Side-chain swaps in a minibinder against a PCC domain-containing protein

The target is a PCC domain-containing protein from Sphingomonadaceae: MSAILLKLQPNQDVTEALETAVRDAGMERARIVAAVGSLVEAVVQSPKGLEVVPGPAIEVAALTGEVCANGCSRLHGYMIRQDTGVVHGDLVRGRNAVGVTFELLLTSMDGAR

The starting binder has 67 residues: MKKYSKEEKEDEKEELLEDRKLLMDMAKKKGWDTKGYKKKFDEQTEFLENNPEGLDFLVRDAKEEKQ

A model of the two together, with the target as the first chain:
Amino acid sequence: MSAILLKLQPNQDVTEALETAVRDAGMERARIVAAVGSLVEAVVQSPKGLEVVPGPAIEVAALTGEVCANGCSRLHGYMIRQDTGVVHGDLVRGRNAVGVTFELLLTSMDGAR
Amino acid sequence: MKKYSKEEKEDEKEELLEDRKLLMDMAKKKGWDTKGYKKKFDEQTEFLENNPEGLDFLVRDAKEEKQ
Repeated sequence: MSAILLKLQPNQDVTEALETAVRDAGMERARIVAAVGSLVEAVVQSPKGLEVVPGPAIEVAALTGEVCANGCSRLHGYMIRQDTGVVHGDLVRGRNAVGVTFELLLTSMDGAR
Repeated sequence: MKKYSKEEKEDEKEELLEDRKLLMDMAKKKGWDTKGYKKKFDEQTEFLENNPEGLDFLVRDAKEEKQ
């Protein structure tokens, strides 16, 4: 099975860390199967514009999308915010740092045709 | 965001649960402590079910991945 199980480190950007992991595994593209974790702060882009979800602990209820070793990743998140409801959109690279824990399962998309 | 049928949302919720189980099974094989994962996953599922566009978010993404 061409799958990667990952623990990200606190303060790593989710997008950048996943791209590094996919690259280090010798893969070009991977799909997010499942994720559990939190962010220090979340920043997403949606048709409504750029949205910042202030921390200190933002739970991610869903994270989906494709991780590309060469930096063309598109990750979609649905964030839990205690006082202001929900925010979802495309994770902005460099703006979504891991809080305490973030674990993911990815599967390779290389040769998946 | 487009709204989807109850059946479509339930189908994607079932897929989500299966995918999370796969993560937990693999983490256990690697010796990770997964004690808190089920609680967090259950809370996330409840959140998606009870908030705007939650399960619709999953259905839309699933349909886009099948392109």

All structures here are models, so every effect on binding is a prediction, not a measurement.

Problem. The starting binder is our first parent, the design a variant is made from and compared with. What happens with D19K, F41R and Q44F together?

Solution. Predicted binding is much weaker, so the parent stays. In the parent, D19 rests on target V33, F41 on target V36, and Q44 hydrogen-bonds to the backbone of target V60. The variant cannot be placed reliably, so its contacts are unknown. Trading a phenyl ring for a charge beside a valine is a plausible cost, but no swap is isolated.

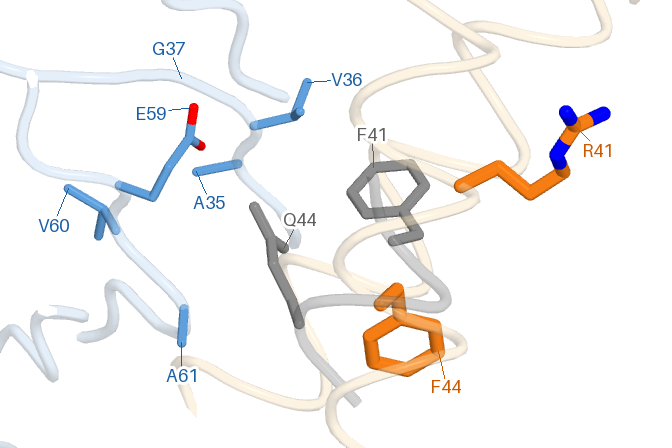
F41R and Q44F overlaid on the parent's pose near target V36, V60 and A61, with old side chains gray, new ones orange and target residues blue. In every panel, a dashed line is a polar contact in that particular model; the discussion ignores those that don't recur across predictions.

Problem. What does E53W, in the binder's third helix, do?

Solution. It leaves predicted binding about the same and is not kept. E53 hydrogen-bonds to target H88, whereas tryptophan only grazes target Y78 and H88. That bond appears dispensable, and the large ring finds little to cover.

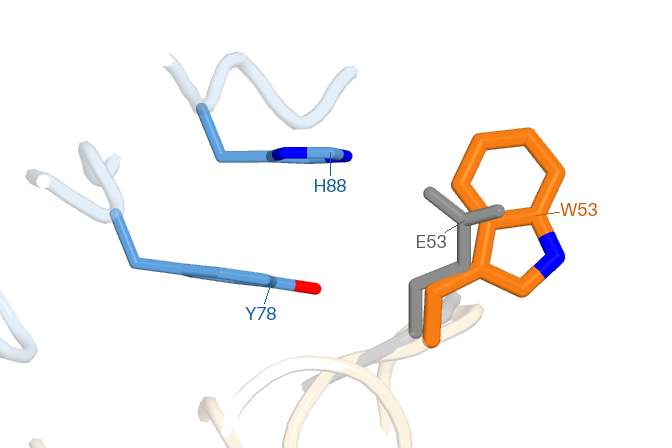
E53W beside target Y78 and H88.

Problem. How does the binder fare with K35S, E43K and Q44A?

Solution. Predicted binding is much stronger, and this variant becomes the parent. In helix 2, E43 has no lasting target contact, but K43 lies against target I80 and forms a salt bridge with target E59, which binder K40 stops pairing with. A44 gives up glutamine's backbone hydrogen bond yet still sits on target A61. Loop position 35 makes no stable contact either way. A complementary charge and a closer fit may both help, though the credit cannot be divided.

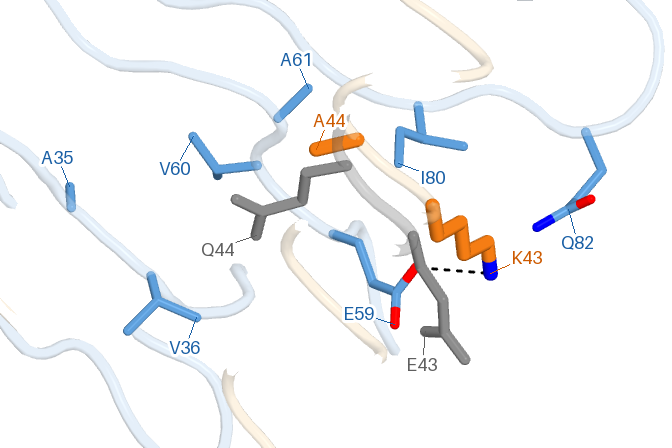
Q44A and E43K near target E59, V60, A61 and I80.

Problem. What follows from F57L in helix 3?

Solution. The model predicts weaker binding, and F57 stays. Phenylalanine spans target H76, Y78 and H88. Leucine keeps the last two and adds a backbone hydrogen bond to Y78, but misses H76. Its shorter reach may be the cost.

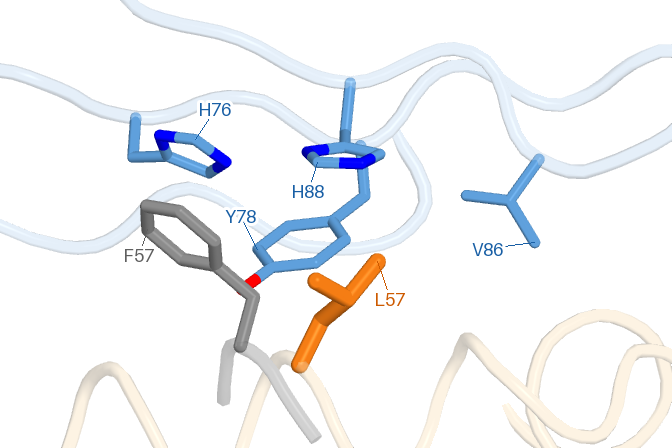
F57L with target H76, Y78 and H88.

Problem. What about L48A, E53R and E65P in combination?

Solution. Binding is predicted to be far weaker, and all three are dropped. L48 covers target A61, Y78 and V86, while alanine hardly reaches Y78. R53 loses this parent's salt bridge to target K48, and P65 leaves target R31. Stripping hydrophobic cover is a likely contributor, although proline could also disturb the end of helix 3.

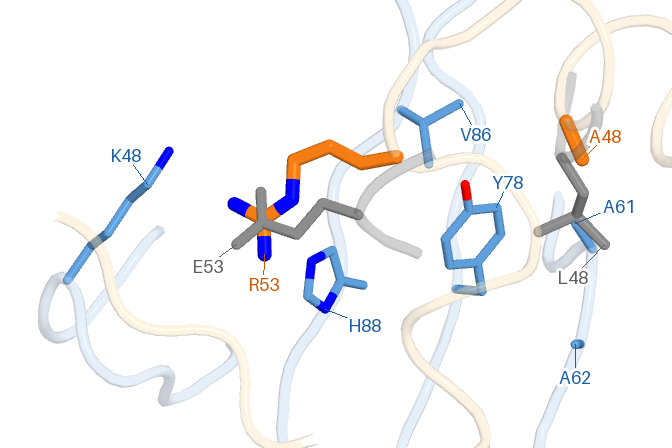
L48A and E53R near target K48, A61, Y78 and V86.

Problem. How does Y37T, in helix 2, compare with the parent?

Solution. Its predicted binding is weaker, so tyrosine remains. Y37 both hydrogen-bonds to target E103 and lies against target V36. Threonine preserves the bond but loses the valine, which suggests that the ring matters beyond the hydroxyl it carries.

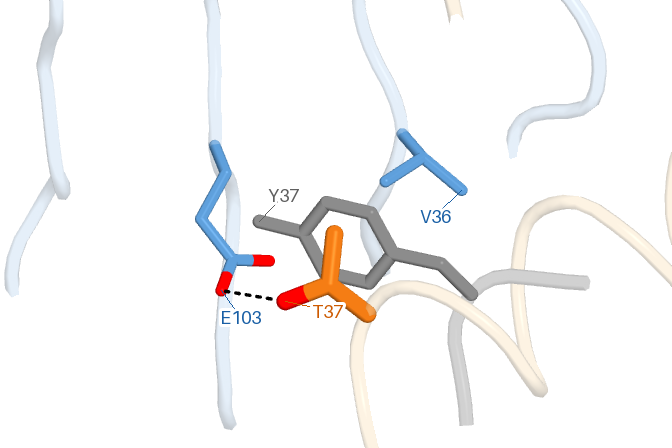
Y37T with target V36 and E103.

Problem. What does adding a methyl group through G54A do?

Solution. Predicted binding is stronger, and the variant is the new parent. Glycine only skims target Y78 and H88, whereas alanine settles against target V86 and H88. Binder L58 also gains a backbone hydrogen bond to target Y78. The methyl probably fills a small gap, and alanine's greater helix propensity may steady helix 3.

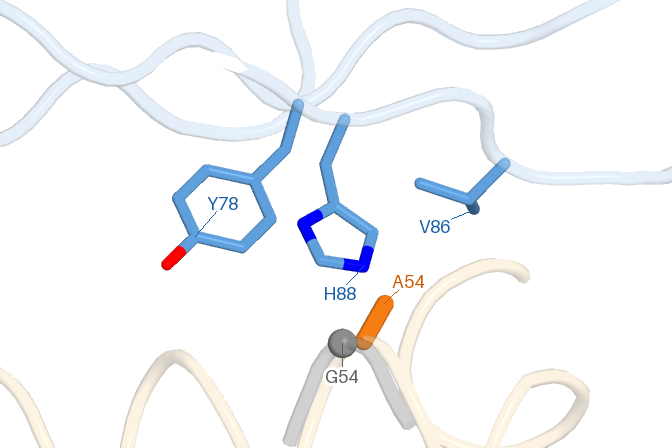
G54A with target Y78, V86 and H88.

Problem. What comes of W32E, K40W and A44M?

Solution. Much weaker binding is predicted, and the parent stands. Loop residue W32 lies across target L5, L6, K7 and E103. Glutamate forms a salt bridge with K7, but abandons both leucines and puts negative charge near E103. W40 contacts target E59 in place of V36, and M44 adds target Y78 to its contact with A61. Lost nonpolar cover and charge repulsion are reasonable suspects, though neither is tested alone.

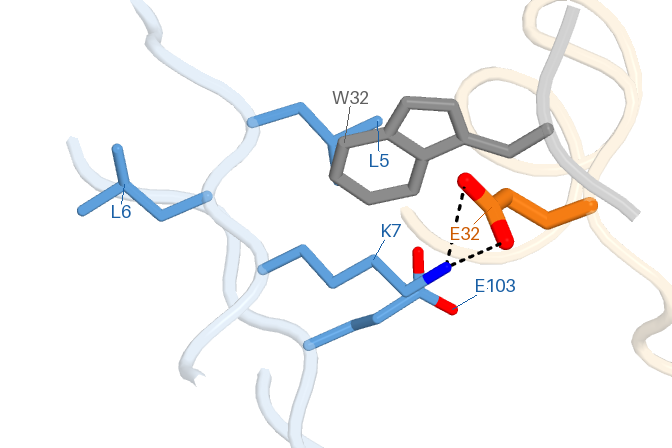
W32E with target L5, L6, K7 and E103.

Problem. How does a polar side chain, F57Q, fare in helix 3?

Solution. Predicted binding is essentially unchanged, and the swap is not adopted. In this parent F57 touches target H76 and H88. Glutamine retains both, and adds contact and a backbone hydrogen bond with target Y78. An aromatic ring seems unnecessary here, and unlike leucine, glutamine still reaches H76.

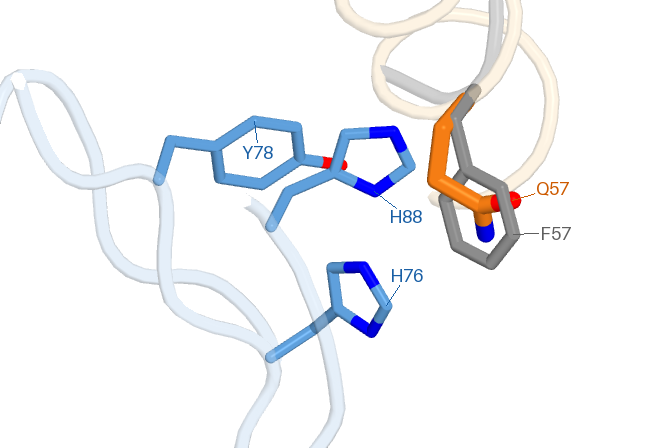
F57Q with target H76, Y78 and H88.

Problem. What if L23I, L48F and F57L come together?

Solution. The variant has weaker predicted binding and is set aside. In helix 1, I23 trades target A35 for L5, while F48 adds target A62 to leucine's contacts. L57 again misses target H76. Binder R20 and N51 also lose their hydrogen bonds to the target backbone. F57L is unfavorable alone in an earlier parent, so the other two swaps need not be at fault.

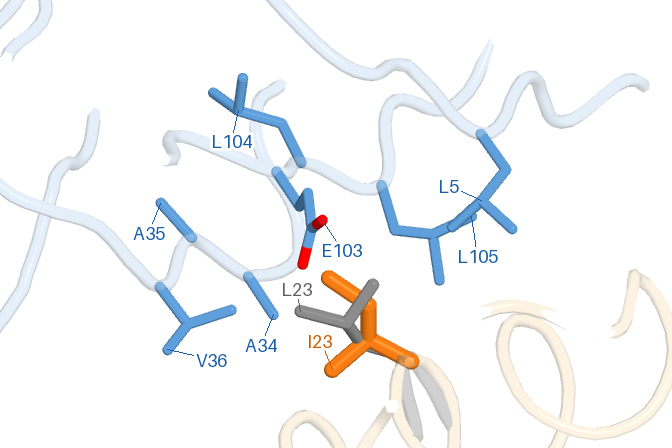
L23I near target L5, A34, A35, L104 and L105.

Problem. What is the effect of D19P in helix 1?

Solution. Predicted binding becomes far weaker, so D19 is retained. Both residues touch target V33, but neighboring binder R20 loses its hydrogen bond to the backbone of target A61. Proline lacks the amide hydrogen a helix needs, so it probably distorts this stretch.

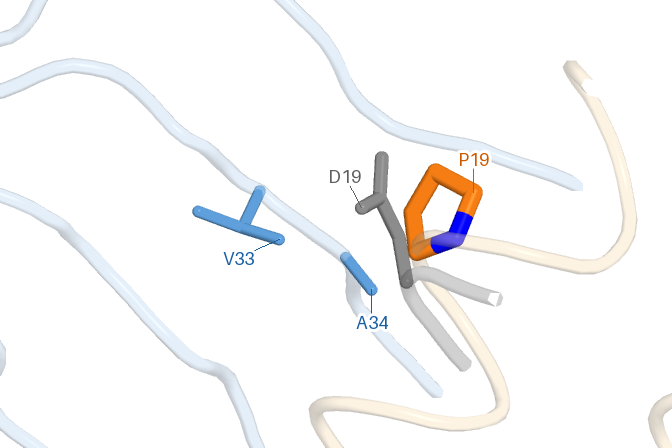
D19P beside target V33 and A34.

Problem. How do F41W, K43R and L58M work out together?

Solution. They make little difference to predicted binding, and the parent carries on. W41 keeps phenylalanine's contact with target V36 and adds a hydrogen bond to the backbone of target A35. R43 stays on target I80 but loses the E59 salt bridge. M58 still touches target Y78, without leucine's backbone hydrogen bond. Gains and losses may cancel, or each may be small.

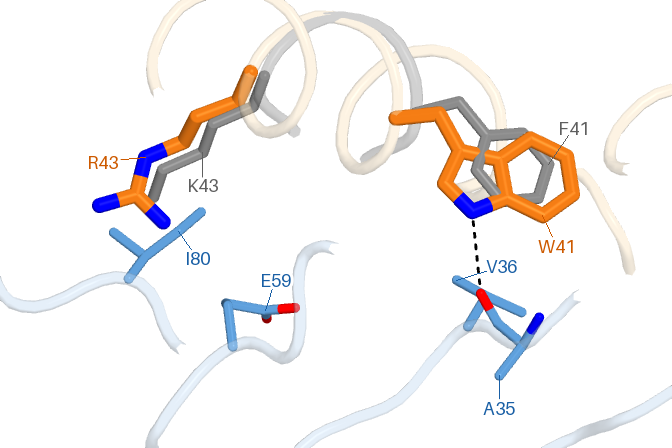
K43R and F41W with target A35, V36, E59 and I80.

Problem. What does K21Q do in helix 1?

Solution. Predicted binding holds about level, and the swap is left behind. Neither side chain has a lasting contact with the target, so removing this charge probably changes little at the interface.

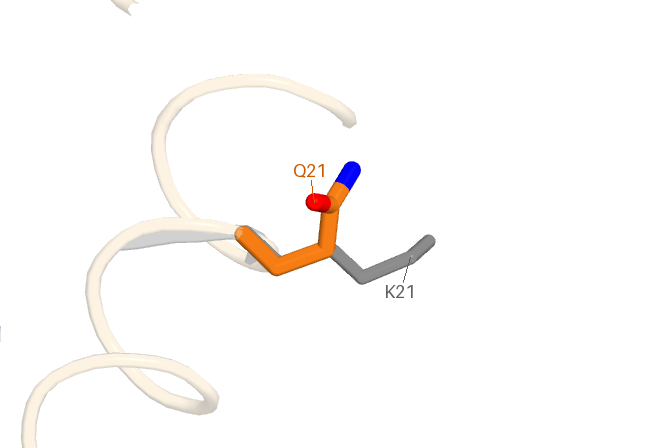
K21Q, with no target residue near enough to draw.

Problem. What results from D19E, F41K and A44S?

Solution. The prediction is much weaker binding, and none is kept. E19 still touches target V33, but K41 leaves target V36, and S44 only brushes target A61, on which alanine sits. Binder K40 also loses V36, and binder Y37 loses target E103, suggesting that helix 2 shifts. Both variants with a positive charge at 41 fare badly, but both also change 19 and 44.

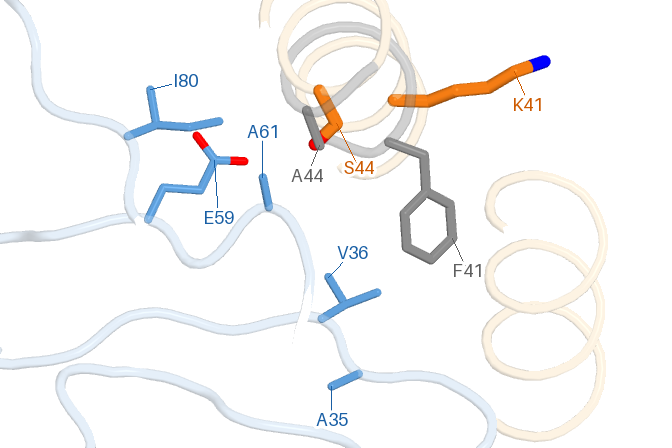
A44S and F41K near target V36, E59, A61 and I80.

Problem. What happens when M26A shortens a side chain in helix 1?

Solution. Binding is predicted to be much the same, and methionine stays. M26 touches target L5 and L105, and alanine keeps only L5. Binder L22 loses L105 too. These contacts seem to contribute little, perhaps because binder L23 still covers that leucine.

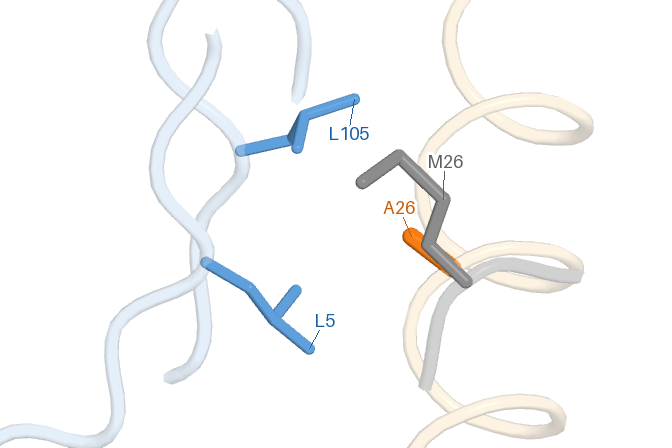
M26A with target L5 and L105.

Problem. What about a negative charge in helix 3, through F57E?

Solution. Predicted binding is about equal to the parent's, which is retained. Glutamate keeps phenylalanine's contacts with target H76 and H88 and adds Y78. The side chains tolerated at 57 all reach H76 and leucine does not, so reach may matter more than hydrophobicity.

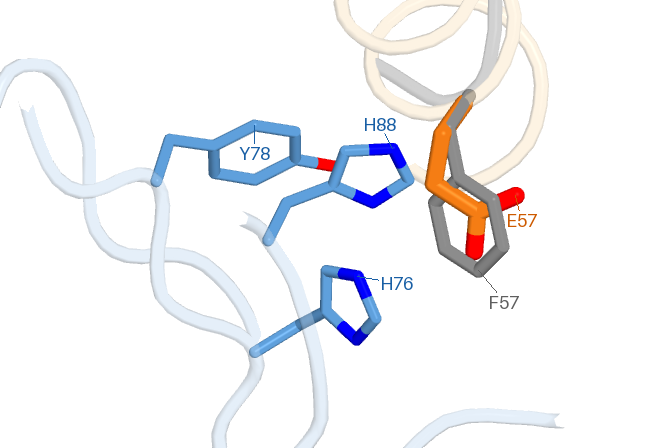
F57E with target H76, Y78 and H88.

Problem. How does A27K, in helix 1, affect the complex?

Solution. It gives weaker predicted binding and is not carried forward. Alanine scarcely meets target L5, while lysine lies against it and forms a salt bridge with target E103. However, binder Y37 loses its packing against E103, and binder K40 loses target V36. The long side chain may crowd helix 2, costing more than the charge pair returns.

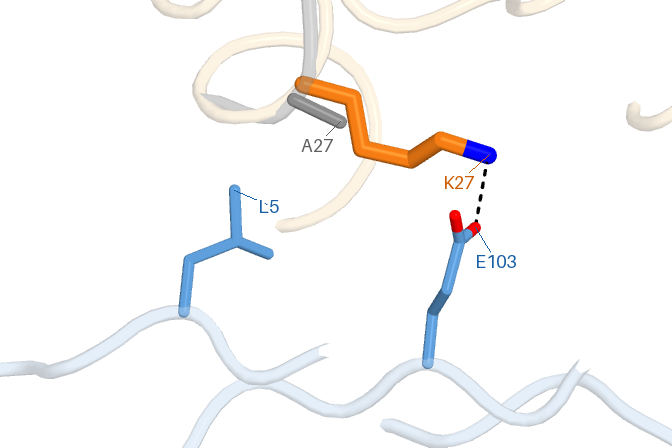
A27K with target L5 and E103.

The best design carries K35S, E43K, Q44A and G54A, and its predicted binding is much stronger than the starting binder's: MKKYSKEEKEDEKEELLEDRKLLMDMAKKKGWDTSGYKKKFDKATEFLENNPEALDFLVRDAKEEKQ

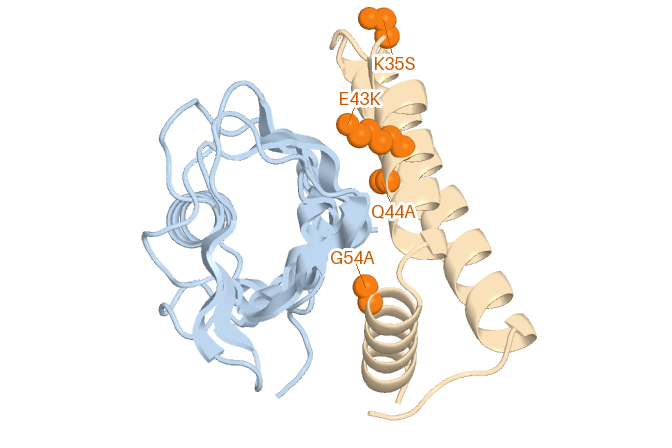
The whole final complex, with the target pale blue, the binder pale orange and side chains that differ from the start as orange spheres.

What does this target want? The predictions favor nonpolar cover for its strands: binder L23 on target A34, A35, L104 and L105, W32 on L5 and L6, F41 on V36, F47 on I80 and V86, and L48 on A61 and Y78. Support for these comes from modeled contacts and combined swaps. Single swaps make a more direct case for tyrosine at binder 37, spanning target V36 and E103, alanine over glycine at 54, and a side chain at 57 that reaches target H76, whether aromatic or polar. Lysine at 43, facing target E59, and alanine at 44 are favored as part of a group.

The predictions argue against proline at binder 19, lysine at 27, threonine at 37 and leucine at 57. Less certainly, they discourage charges at 32 and 41 and a small side chain at 48. Here a new salt bridge appears to be a poor trade when it costs existing packing.